Shaping a minibinder against EspC

The target was EspC, an excreted virulence factor associated with type VII (ESX) secretion, from an unclassified Nocardioides. The starting design was a 72-residue minibinder with three helices.

Target sequence: MVTVAAAAQALTADAERWTGVSEALGKAASAVGGLAVASGDFPSRGSVDTLYPSLMEKVTGLLVSGRNEAKEVSDELLDVKRVITSADENAKASIEQFWDYTF

Starting design: MRKEKKKEAKKEVKEAIKLIKKYGGKSPDGKKLLKYASAFLSFLDLFDDDDDDDFDEEEIEAAEEAIKDALS

Backbone model:
């Protein structure tokens, strides 16, 4: 049987994992972006001098997009946590209010 | 290309690939990232040598075709 507290703890743990994924993707995006300053190292064969910058841009863009998506997953998990915790608190408050009024 | 920046980029991209395979490898953007990042790492290995004159032309052509295919 899963309690509200146990579910909230599991949601927090999952949100932290997704934040970690988001941070790793952001670090990768920054590292790839740092390579762009070394343009003089490209070989001048075929289309490499035009294709490589395009590949770097696509990799960086997808890494940033993945970072943002992972952060959104983390935020959604924390929103679910807030909802289930707030519903439990509202139920407790309603019971206490009824009790006080009756007595 | 500076060795420390290239080494760091390879490490961070490899870690990102591992995470995408684990959590997002089935999404369309996840699959594209795995494809592009694999081509990126292969291309980066061509510049891993201390001697730029030792490029394998067959490896360069294969990397070029993979990039063209990924970008099409």
């Amino acid at each position: 049987m899963v309690t509200v507290a146990a579910a909230a703890q599991a949601l927090t743990a999952d949100a932290e994992r997704w934040t970690g994924v988001s941070e790793a993707l952001g670090k990768a995006a920054s590292a790839v972006g740092g390579l762009a300053v070394a343009s003089g190292d490209f070989p001048s064969r075929g289309s490499v001098d035009t294709l490589y910058p395009s590949l770097m841009e696509k990799v960086t863009g997808l890494l940033v997009s993945g970072r943002n998506e992972a952060k959104e997953v983390s935020d959604e998990l924390l929103d679910v946590k807030r909802v289930i915790t707030s519903a439990d608190e509202n139920a407790k408050a309603s019971i206490e209010q009824f009790w006080d009024y009756t007595f | 290309m500076r060795k420390e920046k290239k080494k760091e980029a390879k490490k961070e991209v490899k870690e990102a690939i591992k995470l995408i395979k684990k959590y997002g490898g089935k999404s369309p953007d996840g699959k594209k990232l795995l494809k592009y990042a694999s081509a990126f790492l292969s291309f980066l290995d061509l510049f891993d040598d201390d001697d730029d004159d030792d490029f394998d032309e067959e490896e360069i052509e294969a990397a070029e075709e993979a990039i063209k295919d990924a970008l099409s």

However plausible, the structures and binding effects described here were all predicted, not measured.

All three binder helices rested on the target. Helix 1 lay along a mostly nonpolar stretch from target Trp18 to Leu35. Helix 2 set Phe40 among target Val32, Leu35, Tyr52, Leu55, Met56 and Val59, while binder Asp29, Leu33 and Tyr36 gathered around target Leu62. Helix 3 covered target Leu51, and its Glu64 hydrogen-bonded to Ser47 in a target loop. In each trial, a script mutated the best binder so far, the incumbent, and the result was compared with it.

Trial 1. Glu12→Phe + Leu19→Trp + Ile67→Trp ranked worse. In helix 1, Glu12 had lain against target Lys27, Ala28 and Ala31, and Leu19 against target Val21. In helix 3, Ile67 had met target Leu51 and Leu55. The mutant could not be placed reliably. The aromatic rings may have crowded the interface, but none could be blamed individually.

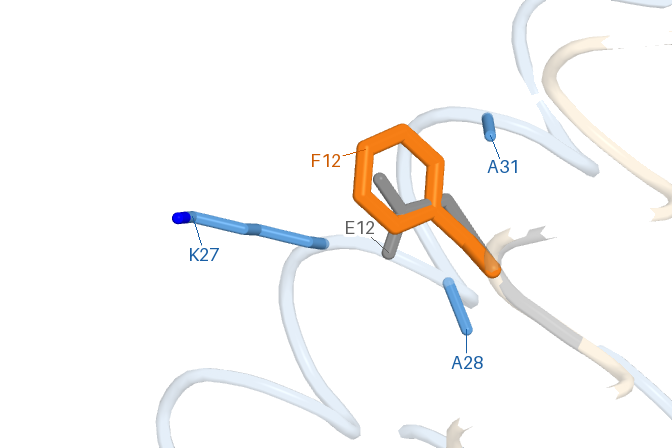
Glu12→Phe, with the old side chain in gray, the new one in orange, and target Lys27, Ala28 and Ala31 in blue. Here and below, any dashes link polar atoms that lie close in one sampled model; the text goes by what most predictions agree on, which may be fewer bonds.

Trial 2. Lys6→Ile was computed to be favorable and gave a new incumbent. Both side chains only grazed target Leu35 from helix 1. Elsewhere, binder Glu12 gained a salt bridge to target Lys27, and binder Phe47 left target Pro43. A nonpolar residue may have suited the neighboring leucine better, though the direct contacts explained little.

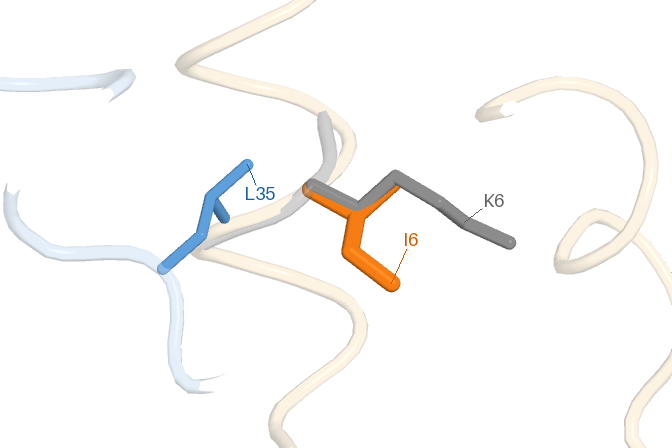
Lys6→Ile beside target Leu35.

Trial 3. With Asp29→Val, predicted affinity decreased sharply. Asp29, in helix 2, had touched target Leu62 and sat near the like charge of target Glu69. Removing such a repulsion would ordinarily help, yet no dependable binding arrangement emerged. The contacts did not reveal why.

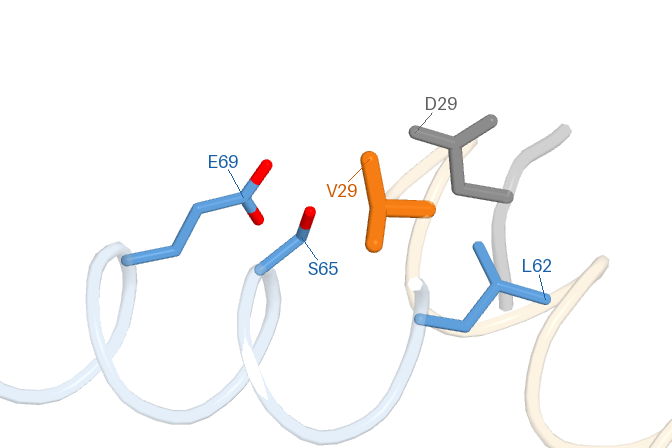
Asp29→Val with target Leu62, Ser65 and Glu69.

Trial 4. Phe43→Val ranked better and was carried forward. The smaller helix 2 residue kept target Phe42 and Tyr52 but gave up Val48. Binder Arg2 and Ile6 now reached target Val37, and binder Ala39 met target Leu55, although helix 3 lost some packing. Removing the ring may have let the first two helices settle closer to the target.

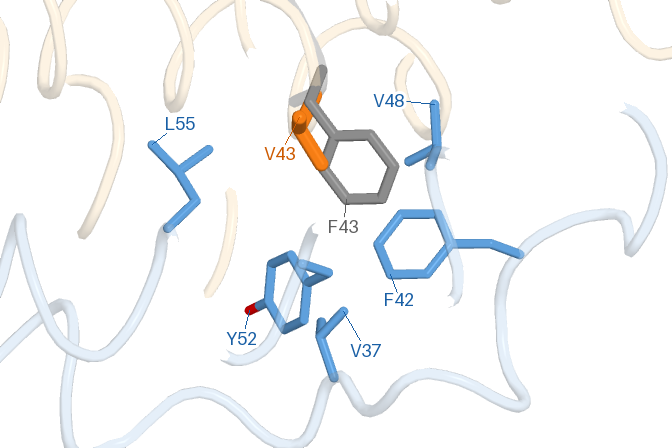
Phe43→Val with target Val37, Phe42, Val48, Tyr52 and Leu55.

Trial 5. Arg2→His left predicted affinity about the same, so the incumbent stayed. Near the start of helix 1, arginine had leaned on target Val37 and formed a salt bridge with target Asp41, whereas histidine made no lasting contact. The bridge apparently contributed little, as is common for charge pairs exposed to water.

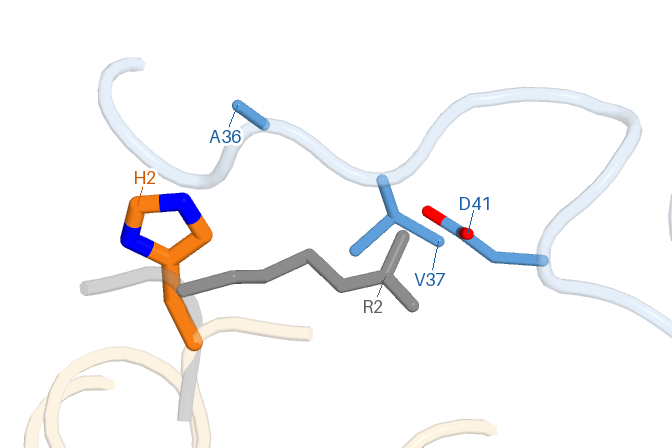
Arg2→His near target Ala36, Val37 and Asp41.

Trial 6. Asp50→Gly was computed to be neutral and was not kept. Neither residue made steady contact with the target from this binder loop, which probably explained why losing the charge mattered so little.

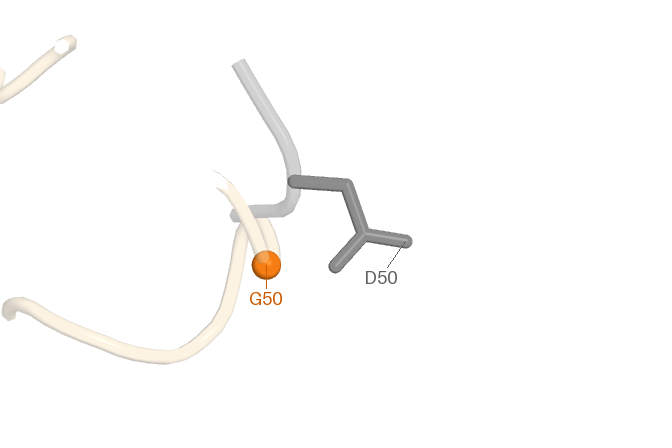
Asp50→Gly, with no target residue close enough to draw.

Trial 7. Lys5→Phe + Leu33→Trp + Glu57→Gln ranked far worse. Lys5 in helix 1 had only brushed target Gly34 and Leu35, but Leu33 in helix 2 had nestled against target Leu62 and Leu63, and Glu57 in helix 3 had formed a salt bridge with target Arg45. The mutant's placement was uncertain. Crowding by tryptophan and the lost charge pair were both possible causes.

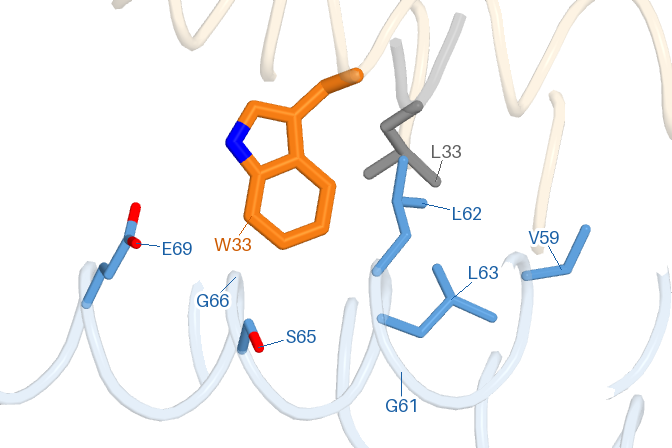
Leu33→Trp with nearby target residues including Val59, Leu62 and Leu63.

Trial 8. Ile60→Tyr increased predicted affinity and entered the incumbent. Isoleucine had touched only target Pro43 from helix 3. Tyrosine kept that contact, added target Val48 and hydrogen-bonded to the backbone of target Arg45 and Val48. Binder Phe55 also gained target Phe42. The longer, aromatic side chain seemed to fit this part of the target more fully.

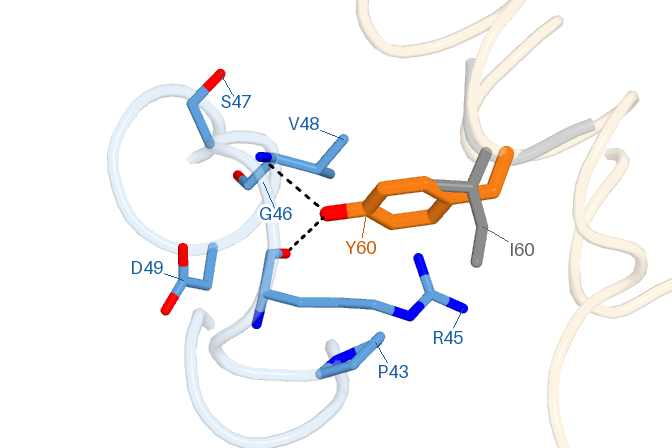
Ile60→Tyr with target Pro43, Arg45, Gly46, Ser47, Val48 and Asp49.

Trial 9. Gly24→Leu + Phe40→Leu + Tyr60→Phe was computed to be favorable, and all three were kept. In a binder loop, Leu24 reached target Trp18, where glycine had made no steady contact. In helix 2, Leu40 retained target Val32, Leu55 and Val59 but lost Leu35, Tyr52 and Met56. Binder Phe60 lay against target Pro43, Arg45 and Val48 without tyrosine's hydrogen bonds. The new tryptophan contact may have outweighed the losses, but no mutation was tested separately.

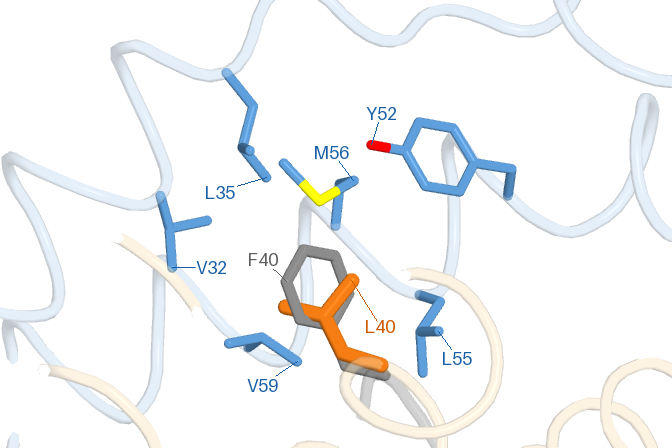
Phe40→Leu among target Val32, Leu35, Tyr52, Leu55, Met56 and Val59.

Trial 10. Glu64→Ile brought a large decrease in predicted affinity. From helix 3, glutamate had touched target Gly46 and Val48 and hydrogen-bonded to both the backbone and side chain of target Ser47. Isoleucine offered only nonpolar contact with target Val48 and Leu51, which apparently could not replace that polar anchor.

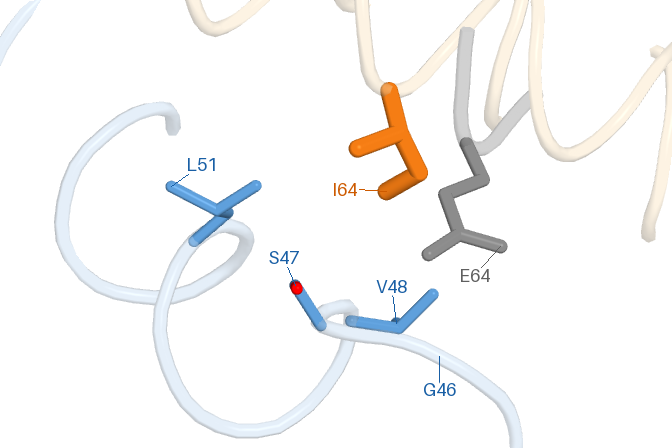
Glu64→Ile beside target Gly46, Ser47, Val48 and Leu51.

Trial 11. Ala16→Gly ranked worse. Alanine had lightly touched target Leu25, Ala28 and Leu63 from helix 1, while glycine brushed only Leu25. Losing the methyl group may have left a small gap, and glycine's flexibility may also have destabilized the helix.

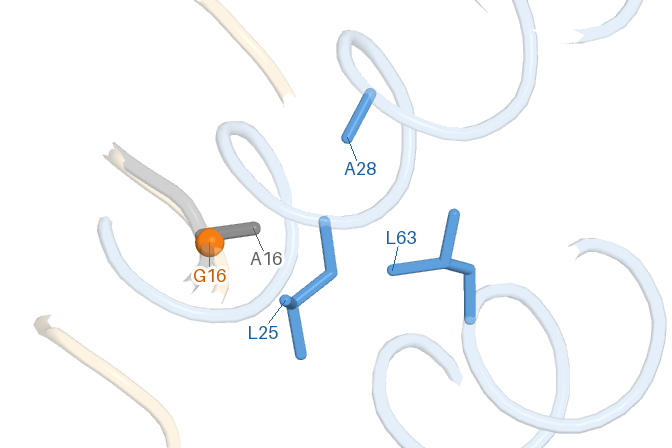
Ala16→Gly with target Leu25, Ala28 and Leu63.

Trial 12. Asp29→Leu was computed to be strongly unfavorable. Leucine removed the like-charge pairing with target Glu69, but it met target Ser65 and Gly66 in place of Leu62. Together with the valine result, this suggested that aspartate's polarity or shape served this part of helix 2 in a way the contacts did not capture.

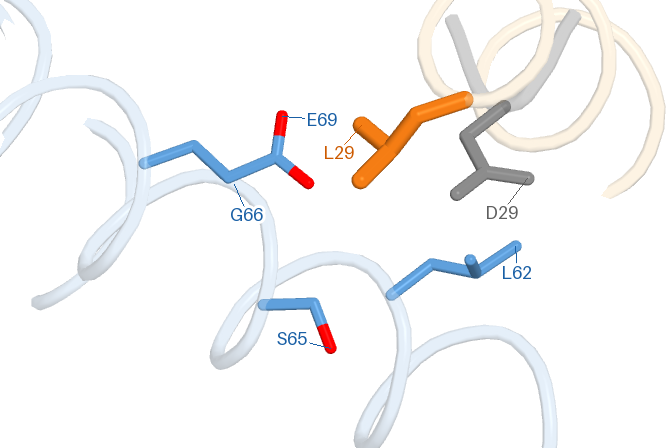
Asp29→Leu with target Leu62, Ser65, Gly66 and Glu69.

Trial 13. For Arg2→Phe + Leu33→Val + Glu64→Arg, predicted affinity decreased greatly. No trustworthy arrangement was found for the mutant. The changes removed the charge that paired with target Asp41, shortened the side chain facing target Leu62 and Leu63, and reversed the charge at target Ser47. Trial 10 made the loss of binder Glu64 a reasonable suspect, though not a proven one.

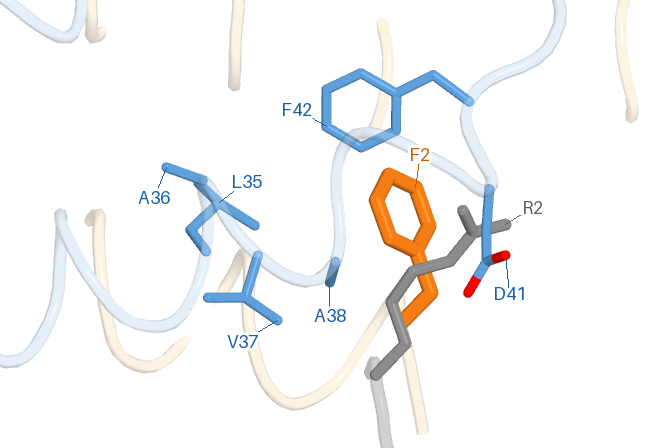
Arg2→Phe near target residues including Ala36, Val37 and Asp41.

Trial 14. Arg2→Val + Ala39→Gln + Leu71→Asp ranked far worse. Binder Val2 scarcely reached target Asp41. In helix 2, Gln39 only skimmed target Leu55, where alanine had fitted snugly. In helix 3, Asp71 lost leucine's contacts with target Leu51 and Lys58. Putting polar groups at two nonpolar contacts probably hurt, though the effects could not be separated.

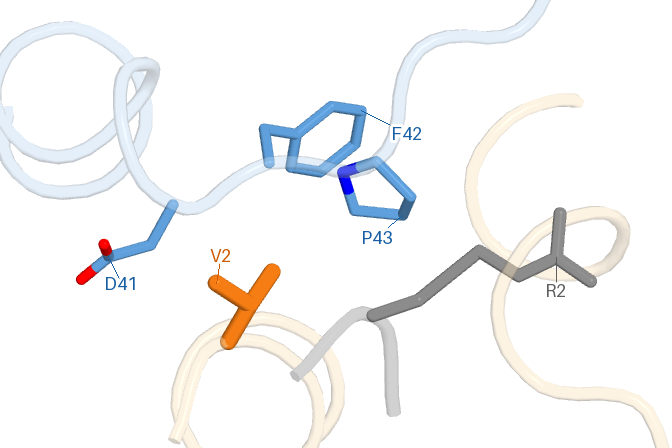
Arg2→Val near target Asp41, Phe42 and Pro43, with the old binder overlaid on the new pose.

Trial 15. Tyr36→Leu ranked about the same, and tyrosine stayed. Leucine in helix 2 kept target Leu55 and Lys58 but lost Leu62, which binder Lys32 picked up. That compensation may have made the aromatic ring dispensable.

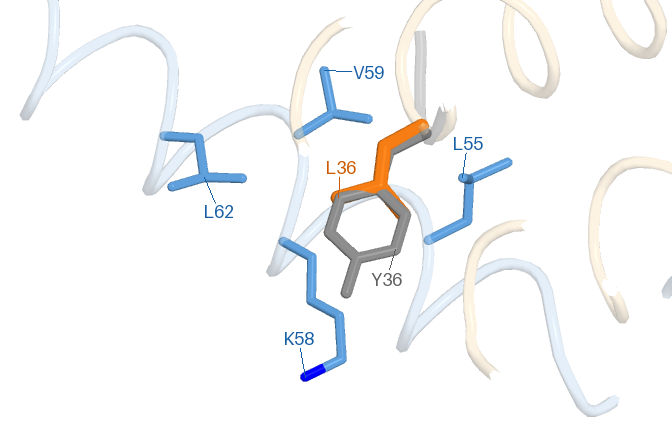
Tyr36→Leu with target Leu55, Lys58, Val59 and Leu62.

Trial 16. Lys68→Trp was computed to be highly unfavorable. Lysine in helix 3 had only grazed target Ser47 and Leu51, whereas tryptophan pressed against Leu51. However, binder Tyr36 lost target Leu55, and binder Arg2 lost target Ala36. The bulky ring may have gained its contact by disturbing the wider fit.

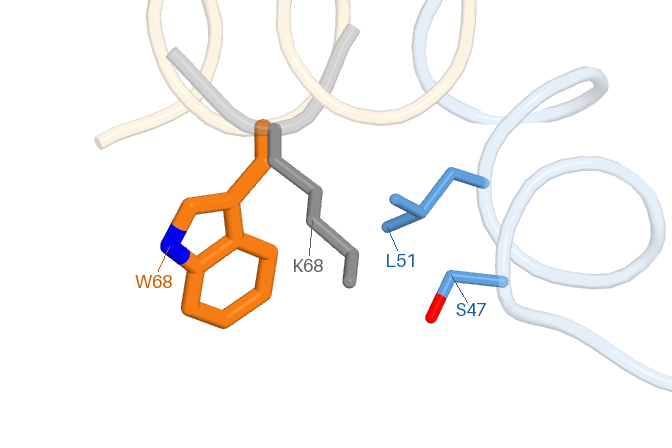
Lys68→Trp beside target Ser47 and Leu51.

Trial 17. Phe55→Gln decreased predicted affinity. From a binder loop, phenylalanine had rested on target Phe42 and Pro43, while glutamine found no steady partner. Aromatic rings pack well against proline and against each other, so losing that cluster was the likely cost, despite contacts gained elsewhere.

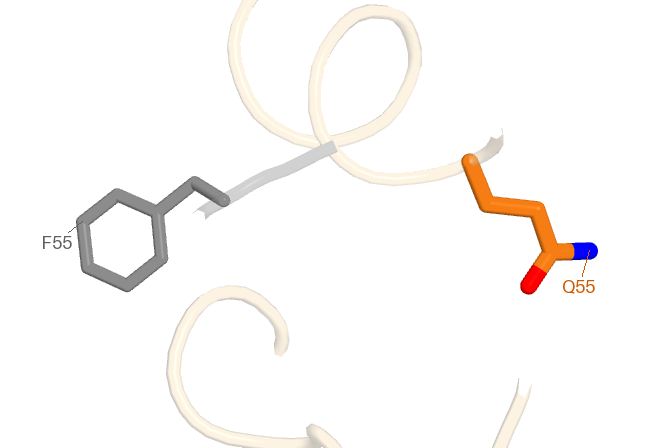
Phe55→Gln, with the old binder overlaid on the new pose and no target residue near enough to draw.

Trial 18. Ile6→Arg ranked far worse. By now, isoleucine in helix 1 sat against target Leu35 and Val37, but arginine only brushed Leu35. Binder Leu44 also lost target Leu35, and binder Arg2 lost its salt bridge. As with the original lysine, a long, charged side chain seemed a poor match for this nonpolar patch.

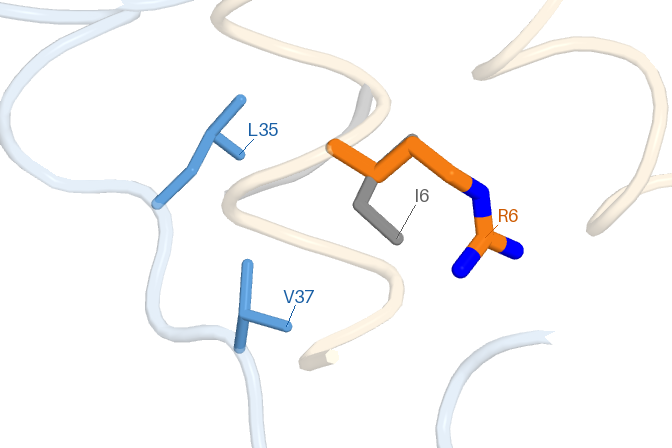
Ile6→Arg beside target Leu35 and Val37.

Trial 19. Arg2→Ser + Val13→Ile + Asp50→Gly left predicted affinity essentially unchanged and was not adopted. Binder Ser2 lost arginine's contacts with target Ala36, Val37 and Asp41. In helix 1, Ile13 settled against target Val32, which valine had only grazed, and the binder's loop residue Gly50 still had no steady partner. The changes may have offset one another or each mattered little.

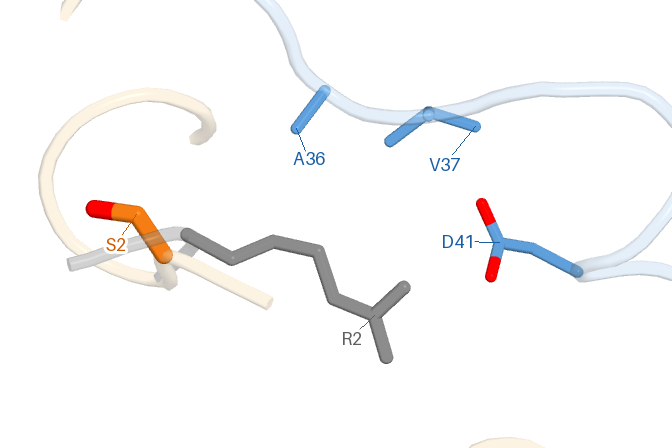
Arg2→Ser near target Ala36, Val37 and Asp41.

The best design was the incumbent from trial 9, carrying Lys6→Ile + Gly24→Leu + Phe40→Leu + Phe43→Val + Ile60→Phe relative to the start. It ranked far better than the starting design, and its interface was predicted with confidence.

Final design: MRKEKIKEAKKEVKEAIKLIKKYLGKSPDGKKLLKYASALLSVLDLFDDDDDDDFDEEEFEAAEEAIKDALS

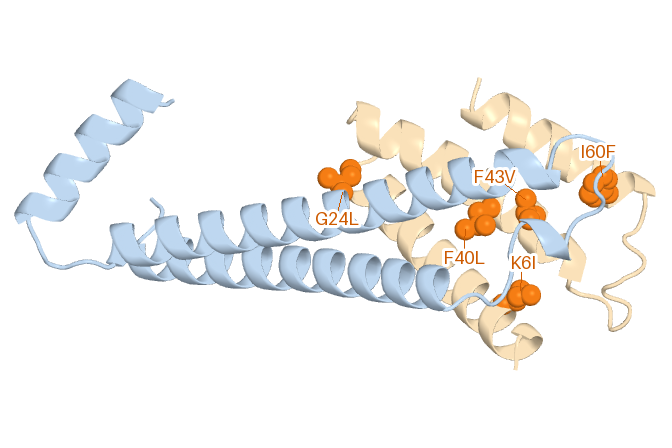
The final complex, with the target in pale blue, the binder in pale orange and side chains that differ from the start as orange spheres.

Against this target, the predictions favored a broad nonpolar face built largely from modest side chains. Binder Ile6 covered target Leu35 and Val37, and valine did better than phenylalanine at binder position 43, beside target Phe42 and Tyr52. Binder Leu24 on target Trp18 and binder Leu40 among target Val32, Leu55 and Val59 were favored only as part of a group. Binder Leu33, Ala39, Ile67 and Leu71 extended that face, though none was varied alone.

Along target Phe42 to Val48, the predictions favored aromatic rings at binder positions 55 and 60, together with binder Glu64 hydrogen-bonding to target Ser47. They also favored keeping binder Asp29, despite the like charge nearby. Binder positions 2, 36 and 50 tolerated the single mutations tried there. The binder changes to avoid, as predicted, were a positive charge at 6, glycine at 16, nonpolar replacements at 29 or 64, glutamine at 55 and tryptophan at 68.